Edits to a minibinder against the eukaryotic protein 6565_t:CDS:1

Target sequence: MASQHVPFDPPAFLSLLIGASLVSFELYLDLFPEYQPPPVAALREFVGPDVCRGITYFVIVVHSLETLYVVKVLRSRGESDWKNILMWVVASLCLGLFGTYKLFKKTEDKTKKVE

Starting binder, 93 residues: SESKEEAIKTIATIAAEATKKVTELTDGDPAITFVGEPFIKSMYKVSVLEVLDDDDDDDDDEEEVEILYEVLEIEAIKVYILVKFLKKIKENN

Predicted starting complex, target first:
């Protein structure tokens, strides 16, 4: 009896970098106002500090919920290799469903069916 | 081939409609519209790269592409919720 394994199926590397860069820049904008050169500080004031904080909370909450759902799905499919789960988790934290949407494609095409 | 071209066009249409709706939801607040636009553009770019990254020409592509359309629409809804939330924050200050 073979165990189920859901190998991590990554998005394009450049897509991962784009998503991670946006999240990192937003956190920098919100959390480090004292280390911002004048054009960045002007952007922060244009957006508003309260808005920047709101974006930060929203990102943390939504990505956390999506990541919990991803783990639930992986465990329900029998995945127990926590290194593989961690790779899916990192993709979910960086890109949300765009990093993990391949998890939801039809499993019959993978030919790793367990009866 | 035509399947990938159609997918890219559909993705562009979804992204354009999402951009339009974000503009409507922010009701003329350029700061909040400016915040929402990079998330929509990132969704578009990531989705196009996913369509192009599928090089093996094996043809489960149509089902994967349909899931990608659903993911795009879910991500757009998240952006709509975000910009409404941010507008409310800004109005309370």
């Amino acid at each position: 009896m073979a165990s189920q394994h859901v190998p991590f199926d990554p998005p394009a590397f450049l897509s991962l970098l784009i998503g991670a860069s946006l999240v990192s820049f937003e956190l920098y904008l919100d959390l480090f106002p004292e280390y911002q050169p004048p054009p960045v500080a002007a952007l922060r004031e244009f957006v508003g500090p309260d808005v920047c904080r709101g974006i930060t909370y929203f990102v943390i909450v939504v990505h956390s919920l999506e990541t919990l759902y991803v783990v639930k799905v992986l465990r329900s499919r029998g995945e127990s290799d926590w290194k593989n789960i961690l790779m899916w988790v990192v993709a979910s934290l960086c890109l949300g469903l765009f990093g993990t949407y391949k998890l939801f494609k039809k499993t019959e095409d993978k030919t790793k069916k367990v009866e | 081939s035509e399947s990938k071209e159609e997918a890219i066009k559909t993705i562009a249409t979804i992204a354009a409609e999402a951009t339009k709706k974000v503009t409507e939801l922010t009701d003329g607040d350029p700061a909040i519209t400016f915040v929402g636009e990079p998330f929509i553009k990132s969704m578009y770019k990531v989705s196009v790269l996913e369509v192009l990254d599928d090089d093996d020409d094996d043809d489960d592509d149509e089902e994967e592409v349909e899931i990608l359309y659903e993911v795009l629409e879910i991500e757009a809804i998240k952006v709509y919720i975000l910009v409404k939330f941010l507008k409310k924050i800004k109005e309370n200050n």

The binder laid its second and third helices across a largely helical, hydrophobic site. This ran from target Phe46, Val47 and Ile55, past Phe58, to Leu97, Phe98 and Tyr101, with Pro11 to Ser15 and Lys105 and Lys106 at the edges. All structures and outcomes here were computed, and no binding was measured.

The first step was D59P, at a binder loop residue with no stable target contact. It was predicted to stabilize the complex and became the current lead. Pro59 made no contact either, but binder Val46 gained target Leu95, and binder Glu50 a hydrogen bond to target Ser15. Proline may have stiffened the loop between the binding helices.

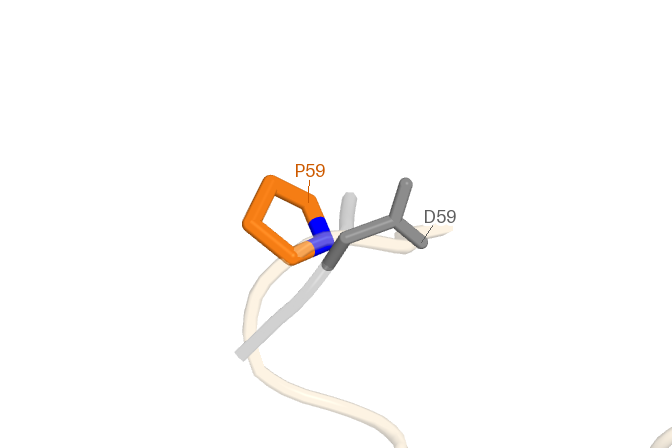
D59P, with no target residue close enough to draw; close-ups show old side chains in gray, new ones in orange and target residues in blue. In every panel, a dashed line is a polar contact in that particular model; the text counts only contacts that most of the models share.

D54V changed another loop aspartate that lacked a lasting contact. Predicted binding was improved, and the edit was kept. Val54 also stayed off the target, so the contacts did not explain the gain.

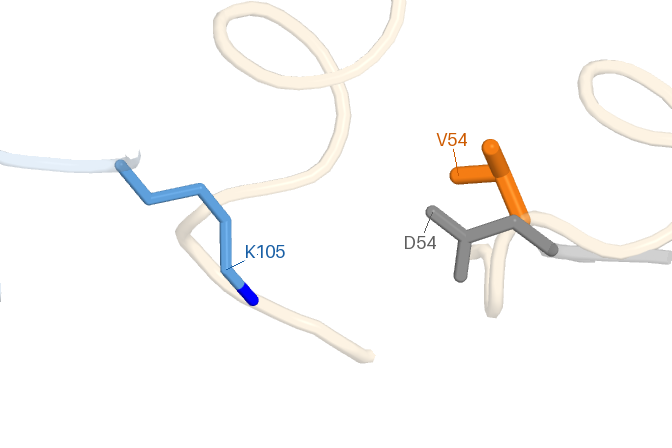
D54V, with target Lys105.

Next came S47R, L68D and L82V together. Binder Ser47 had grazed target Phe98, Leu68 had packed against Phe98 and Tyr101, and Leu82 against Ile55 and Phe58. The set was predicted to be strongly deleterious. The binder shifted: Arg47 only brushed target Tyr101, Asp68 left both rings, and Val82 lost Ile55. A charge facing aromatic rings was a plausible cause, though no edit was tested alone.

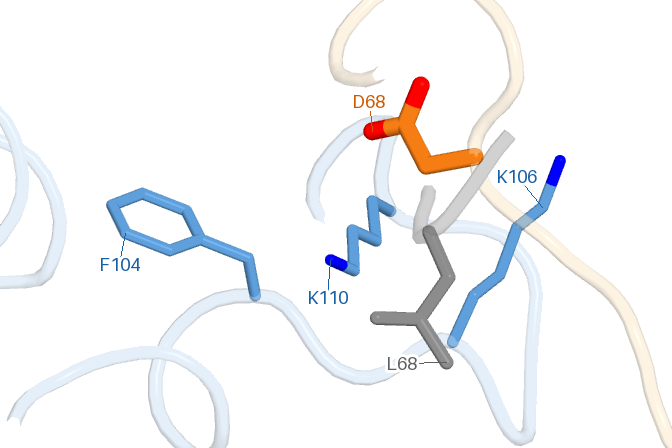
L68D, with the old binder laid onto the new pose, and target Phe104, Lys106 and Lys110.

M43Q, L49K and K84E replaced the binder's methionine on target Phe98, its leucine on target Leu14, and a lysine with no regular contact. This variant was predicted to bind much worse. The model found no reliable placement for it, leaving the cause unresolved.

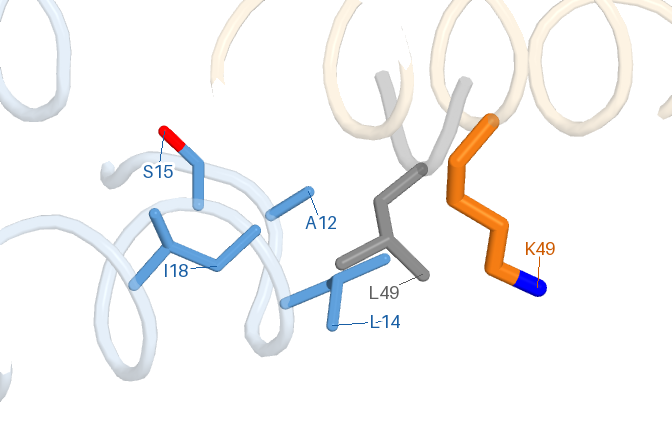
L49K, with target Ala12, Leu14, Ser15 and Ile18.

E64K reversed the charge of a binder glutamate that formed a salt bridge with target Lys105 and lay near target Asp9. Predicted binding was essentially unchanged, and the current lead stood. Lys64 paired with Asp9 but sat beside Lys105, apparently trading one attraction and repulsion for another.

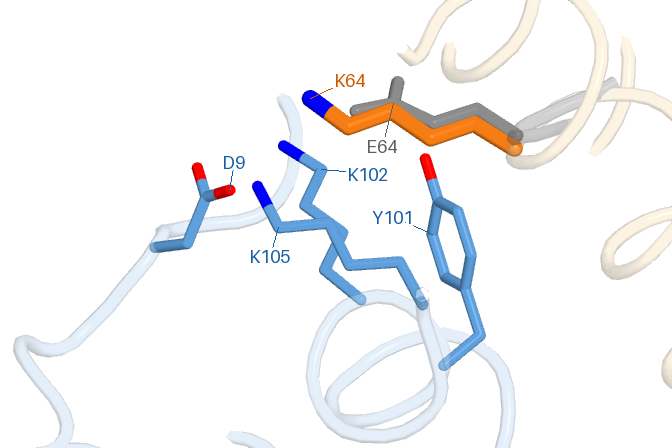
E64K, with target Asp9, Tyr101, Lys102 and Lys105.

P30V and K78I followed. Binder Pro30 had lightly touched target Phe46, while Lys78 had rested on Val62 and formed a salt bridge with Glu66. The pair was predicted to destabilize the complex severely, with no dependable pose. Losing the lysine may have left target Glu66 uncompensated beside binder Glu75, although the proline edit could also have contributed.

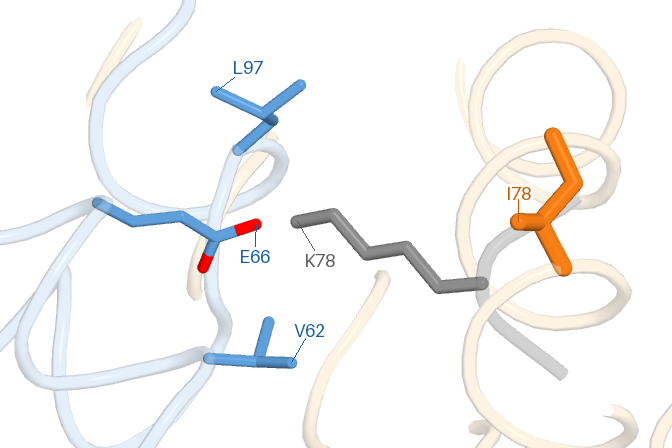
K78I laid onto the earlier pose, with target Val62, Glu66 and Leu97.

L49T, E50H and E63M were then combined. Binder Leu49 had touched target Leu14, Glu50 had hydrogen-bonded to Ser15, Tyr101 and the Ala12 backbone, and Glu63 to Thr107 and the Lys106 backbone. Predicted binding was sharply reduced. No convincing arrangement emerged, perhaps because both sets of hydrogen bonds were disturbed at once.

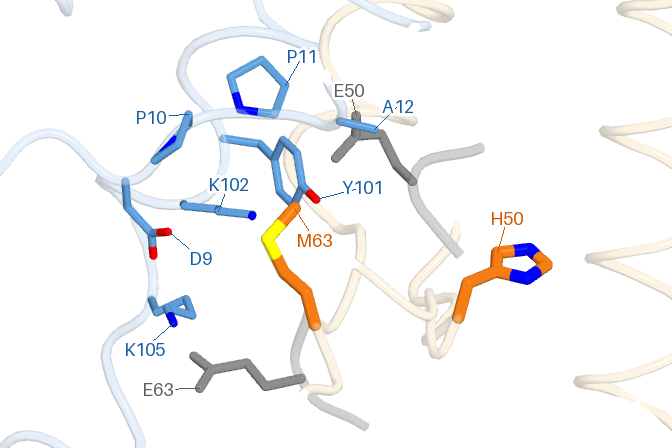
E63M and E50H laid onto the earlier pose, with target residues including Ala12, Tyr101 and Lys105.

I67E altered a third-helix isoleucine lying against target Tyr101 and Lys105. It was predicted to weaken binding greatly. Glu67 kept Lys105 but lost Tyr101, and the binder moved, pulling its Val46 off target Ile18 and Leu95. Nonpolar cover for the tyrosine seemed to matter more than an opposite charge near the lysine.

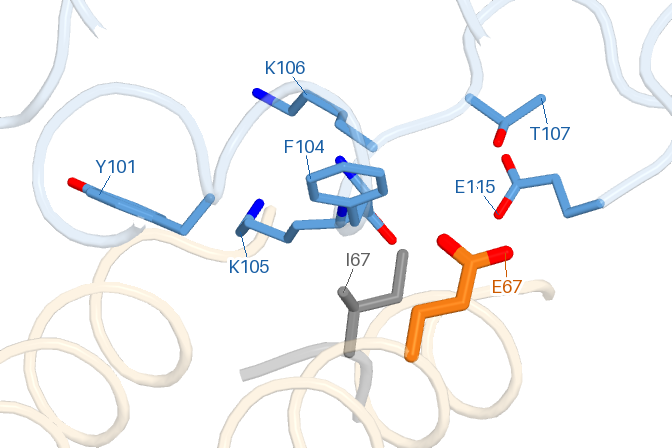
I67E, with target residues including Tyr101, Phe104 and Lys105.

M43K, V46I and L49N all fell in the second helix. Binder Met43 had contacted target Phe98, Val46 had sat among Ser15, Ile18, Leu95 and Phe98, and Leu49 had met Leu14. The combination was predicted to be beneficial and became the current lead. Lys43 and Ile46 kept the same partners, Asn49 only skimmed the target, and binder Ser47 settled onto Phe98. Isoleucine may have filled its pocket better while lysine's long stem stood in for methionine, but neither was isolated.

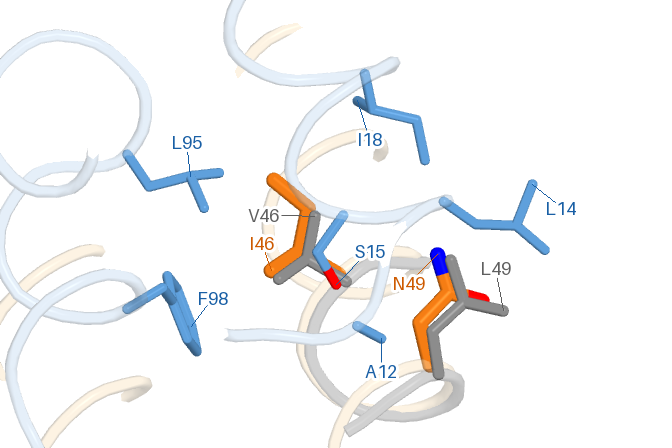
V46I and L49N, with target Ala12, Leu14, Ser15, Ile18, Leu95 and Phe98.

F85N and L86Y changed the binder's phenylalanine over target Gly54 and its leucine against Val51, Gly54 and Ile55. Together they were predicted to be highly deleterious, and the binder could not be placed with confidence. Glycine leaves a shallow surface that asparagine may have covered poorly, and tyrosine may have crowded it.

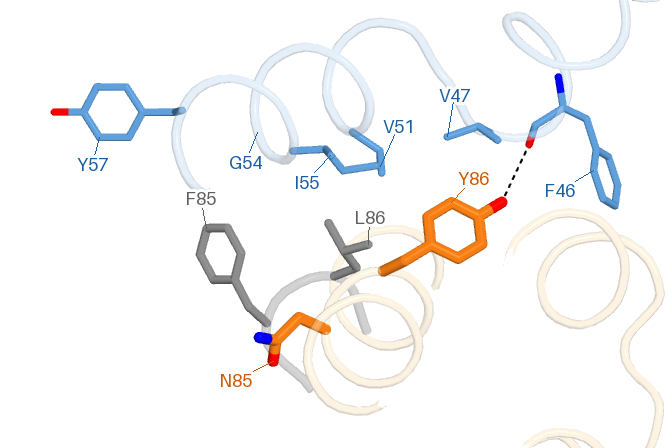
L86Y and F85N, with target residues including Val51, Gly54 and Ile55.

A76I enlarged a third-helix alanine that had no consistent target contact. The variant was predicted to bind far worse and had no credible pose. Interface contacts offered no explanation; the branched side chain may have disrupted the binder's own packing.

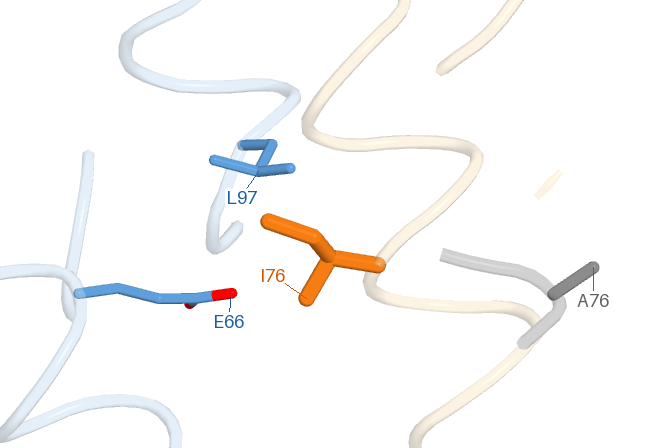
A76I laid onto the earlier pose, with target Glu66 and Leu97.

E50R and L68Y replaced the binder glutamate bonded to target Ala12, Ser15 and Tyr101 and the leucine on Phe98 and Tyr101. Predicted binding was greatly reduced. Tyr68 retained both rings, whereas Arg50 kept Tyr101, lost Pro11, Ala12 and Ser15, and approached the like-charged Lys102. Binder Glu63 also lost its hold on target Lys105 and Lys106. This pointed toward the arginine without clearing the tyrosine.

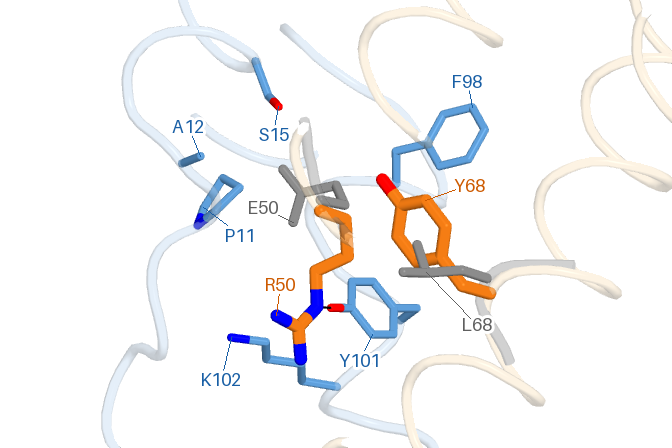
E50R and L68Y, with target Pro11, Ala12, Ser15, Phe98, Tyr101 and Lys102.

E50Q gave that same hydrogen-bonding glutamate an amide. The edit was predicted to be neutral and was not adopted. Gln50 preserved the bonds to target Ala12, Ser15 and Tyr101, suggesting that shape and hydrogen bonding counted for more than negative charge.

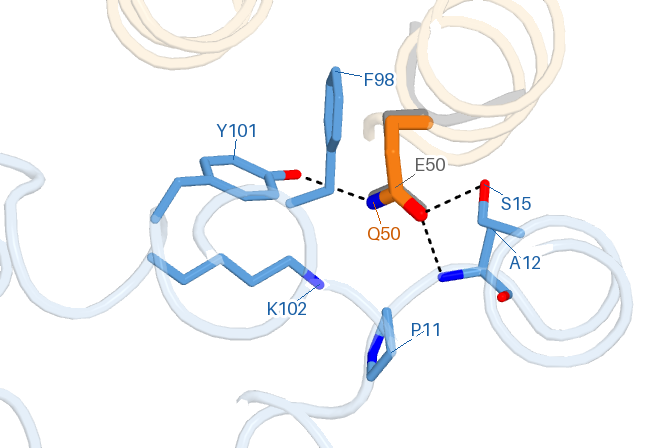
E50Q, with target residues including Ala12, Ser15 and Tyr101.

N49L restored leucine where the binder's asparagine had skimmed target Ala12, Leu14, Ser15 and Ile18. Predicted binding was about the same, so Asn49 stayed. Leu49 packed against Leu14 again, and binder Asp53 paired with target Lys102. The earlier three-edit gain therefore probably came from M43K, V46I or both.

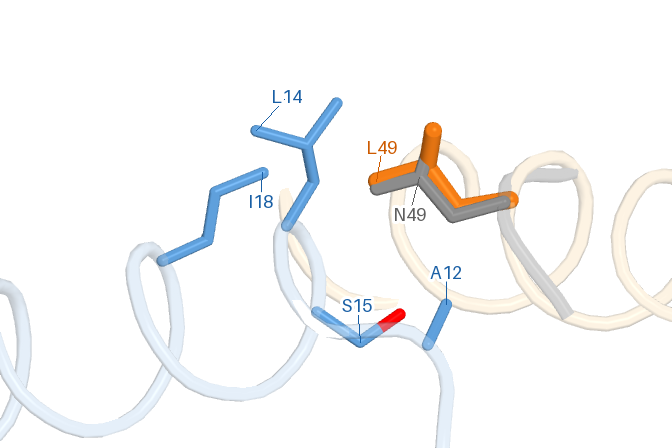
N49L, with target Ala12, Leu14, Ser15 and Ile18.

E64L and L68A removed the binder's salt bridge to target Lys105 and its leucine on Phe98 and Tyr101. They were predicted to destabilize the complex drastically, leaving no trustworthy pose. Since position 64 had tolerated a charge reversal, the lost bulk at 68 was the likelier cause.

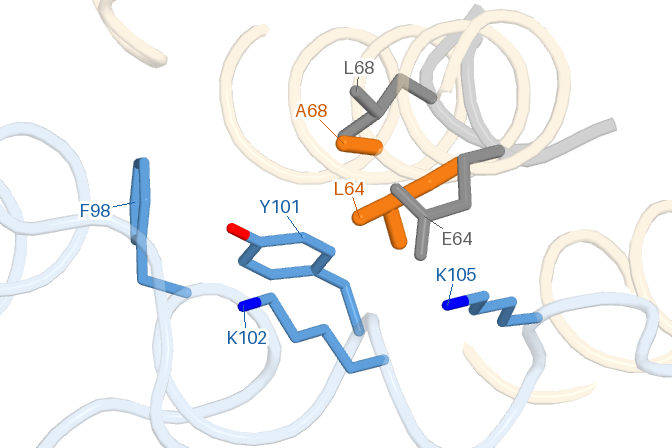
E64L and L68A, with target Phe98, Tyr101, Lys102 and Lys105.

E63Y replaced a binder glutamate that lay against target Lys105 and Lys106 and hydrogen-bonded to the latter's backbone. It was predicted to weaken binding substantially. Tyr63 found no stable partner, and binder Glu64 lost its packing on Lys105. The ring apparently could not replace an acidic anchor on this basic loop.

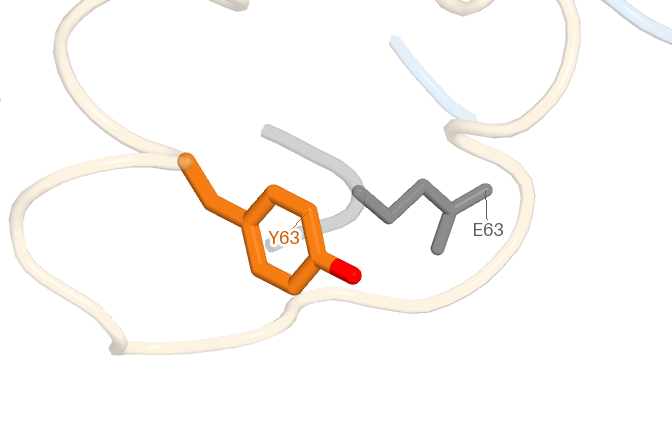
E63Y, with the old binder laid onto the new pose and no target residue close enough to draw.

I89V shortened the binder residue touching target Asp50 by one carbon. The variant was predicted to bind much worse. Val89 no longer reached the target, and distant contacts went too, including binder Leu68 on target Phe98. Isoleucine may have steadied this end of the helix, though the local change hardly explained so large an effect.

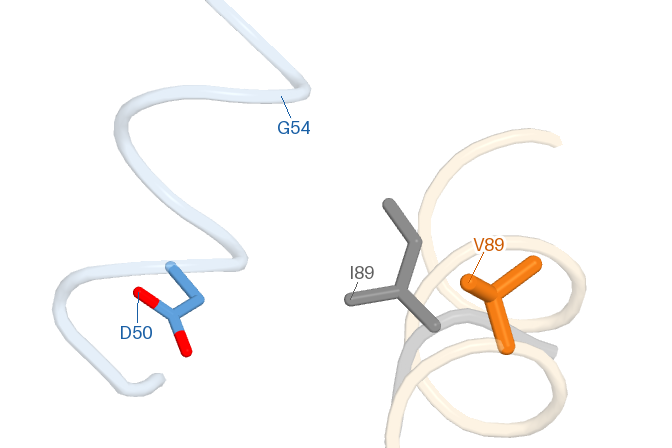
I89V, with target Asp50 and Gly54.

E50P put proline in place of the binder glutamate linking target Ala12, Ser15 and Tyr101. This was predicted to be severely deleterious, and the binder's position became uncertain. Proline could not reproduce those hydrogen bonds and probably distorted the helix.

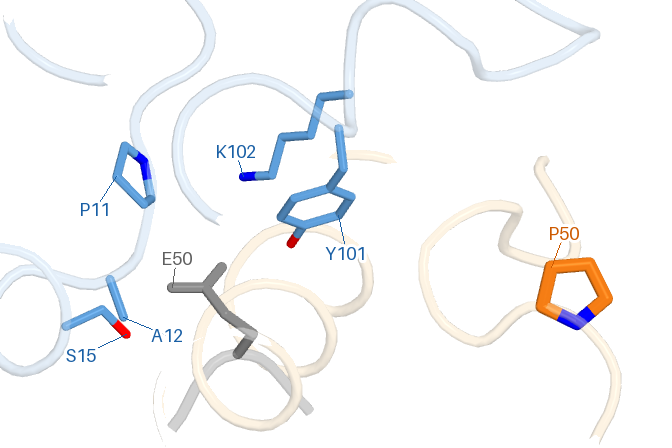
E50P laid onto the earlier pose, with target residues including Ala12, Ser15 and Tyr101.

P38F and S47A changed a second-helix proline with no persistent target contact and the serine against target Phe98. The pair was predicted to strengthen binding and was kept. Phe38 reached target Leu22, Ala47 stayed on Phe98, and binder Phe34 gained target Val47, while binder Ile46 lost target Ser15. Added hydrophobic contact and a more regular helix were both plausible reasons, with the credit undivided between the edits.

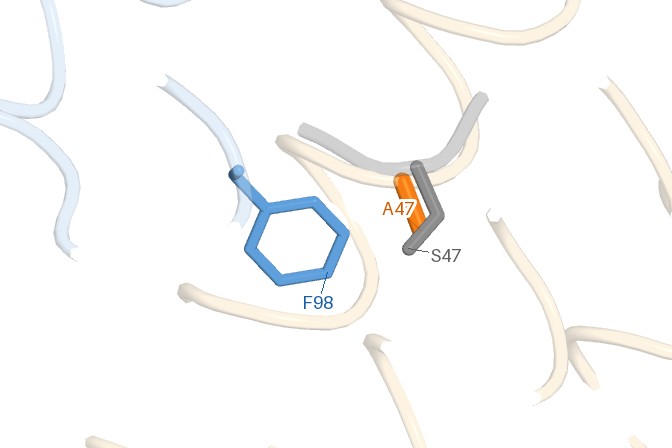
S47A, with target Phe98.

The best design carried D59P, D54V, M43K, V46I, L49N, P38F and S47A. It was predicted to bind far better than the starting binder, with a confidently modelled interface.

Final sequence: SESKEEAIKTIATIAAEATKKVTELTDGDPAITFVGEFFIKSKYKIAVNEVLDVDDDDPDDEEEVEILYEVLEIEAIKVYILVKFLKKIKENN

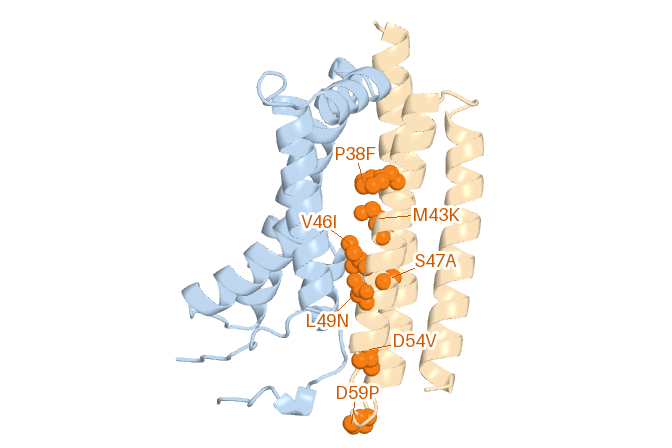
The final complex, with the target in pale blue, the binder in pale orange and side chains that differ from the start as orange spheres.

The predictions favored nonpolar cover for target Phe98 and Tyr101, supplied by binder Ile46, Ala47, Ile67, Leu68 and Val71 and probably the stem of Lys43. Further along, they favored keeping binder Leu82, Phe85 and Leu86 over target Gly54 to Phe58, and Ile89 against target Asp50, and they welcomed Phe38 on target Leu22. Apart from positions 67 and 89, these preferences rested on combined edits or contacts alone.

Among the binder's polar residues, the predictions favored glutamate or glutamine at 50 for target Ala12, Ser15 and Tyr101, glutamate at 63 for the lysine-rich loop and, less certainly, Lys78 opposite target Glu66. Binder position 49 accepted leucine or asparagine, position 64 took either charge, and the loop did better with Val54 and Pro59 than with aspartates. The changes to avoid, as modelled, were acidic residues at 67 or 68, shorter side chains at hydrophobic contacts, proline or probably arginine at 50, tyrosine at 63 and added bulk at 76.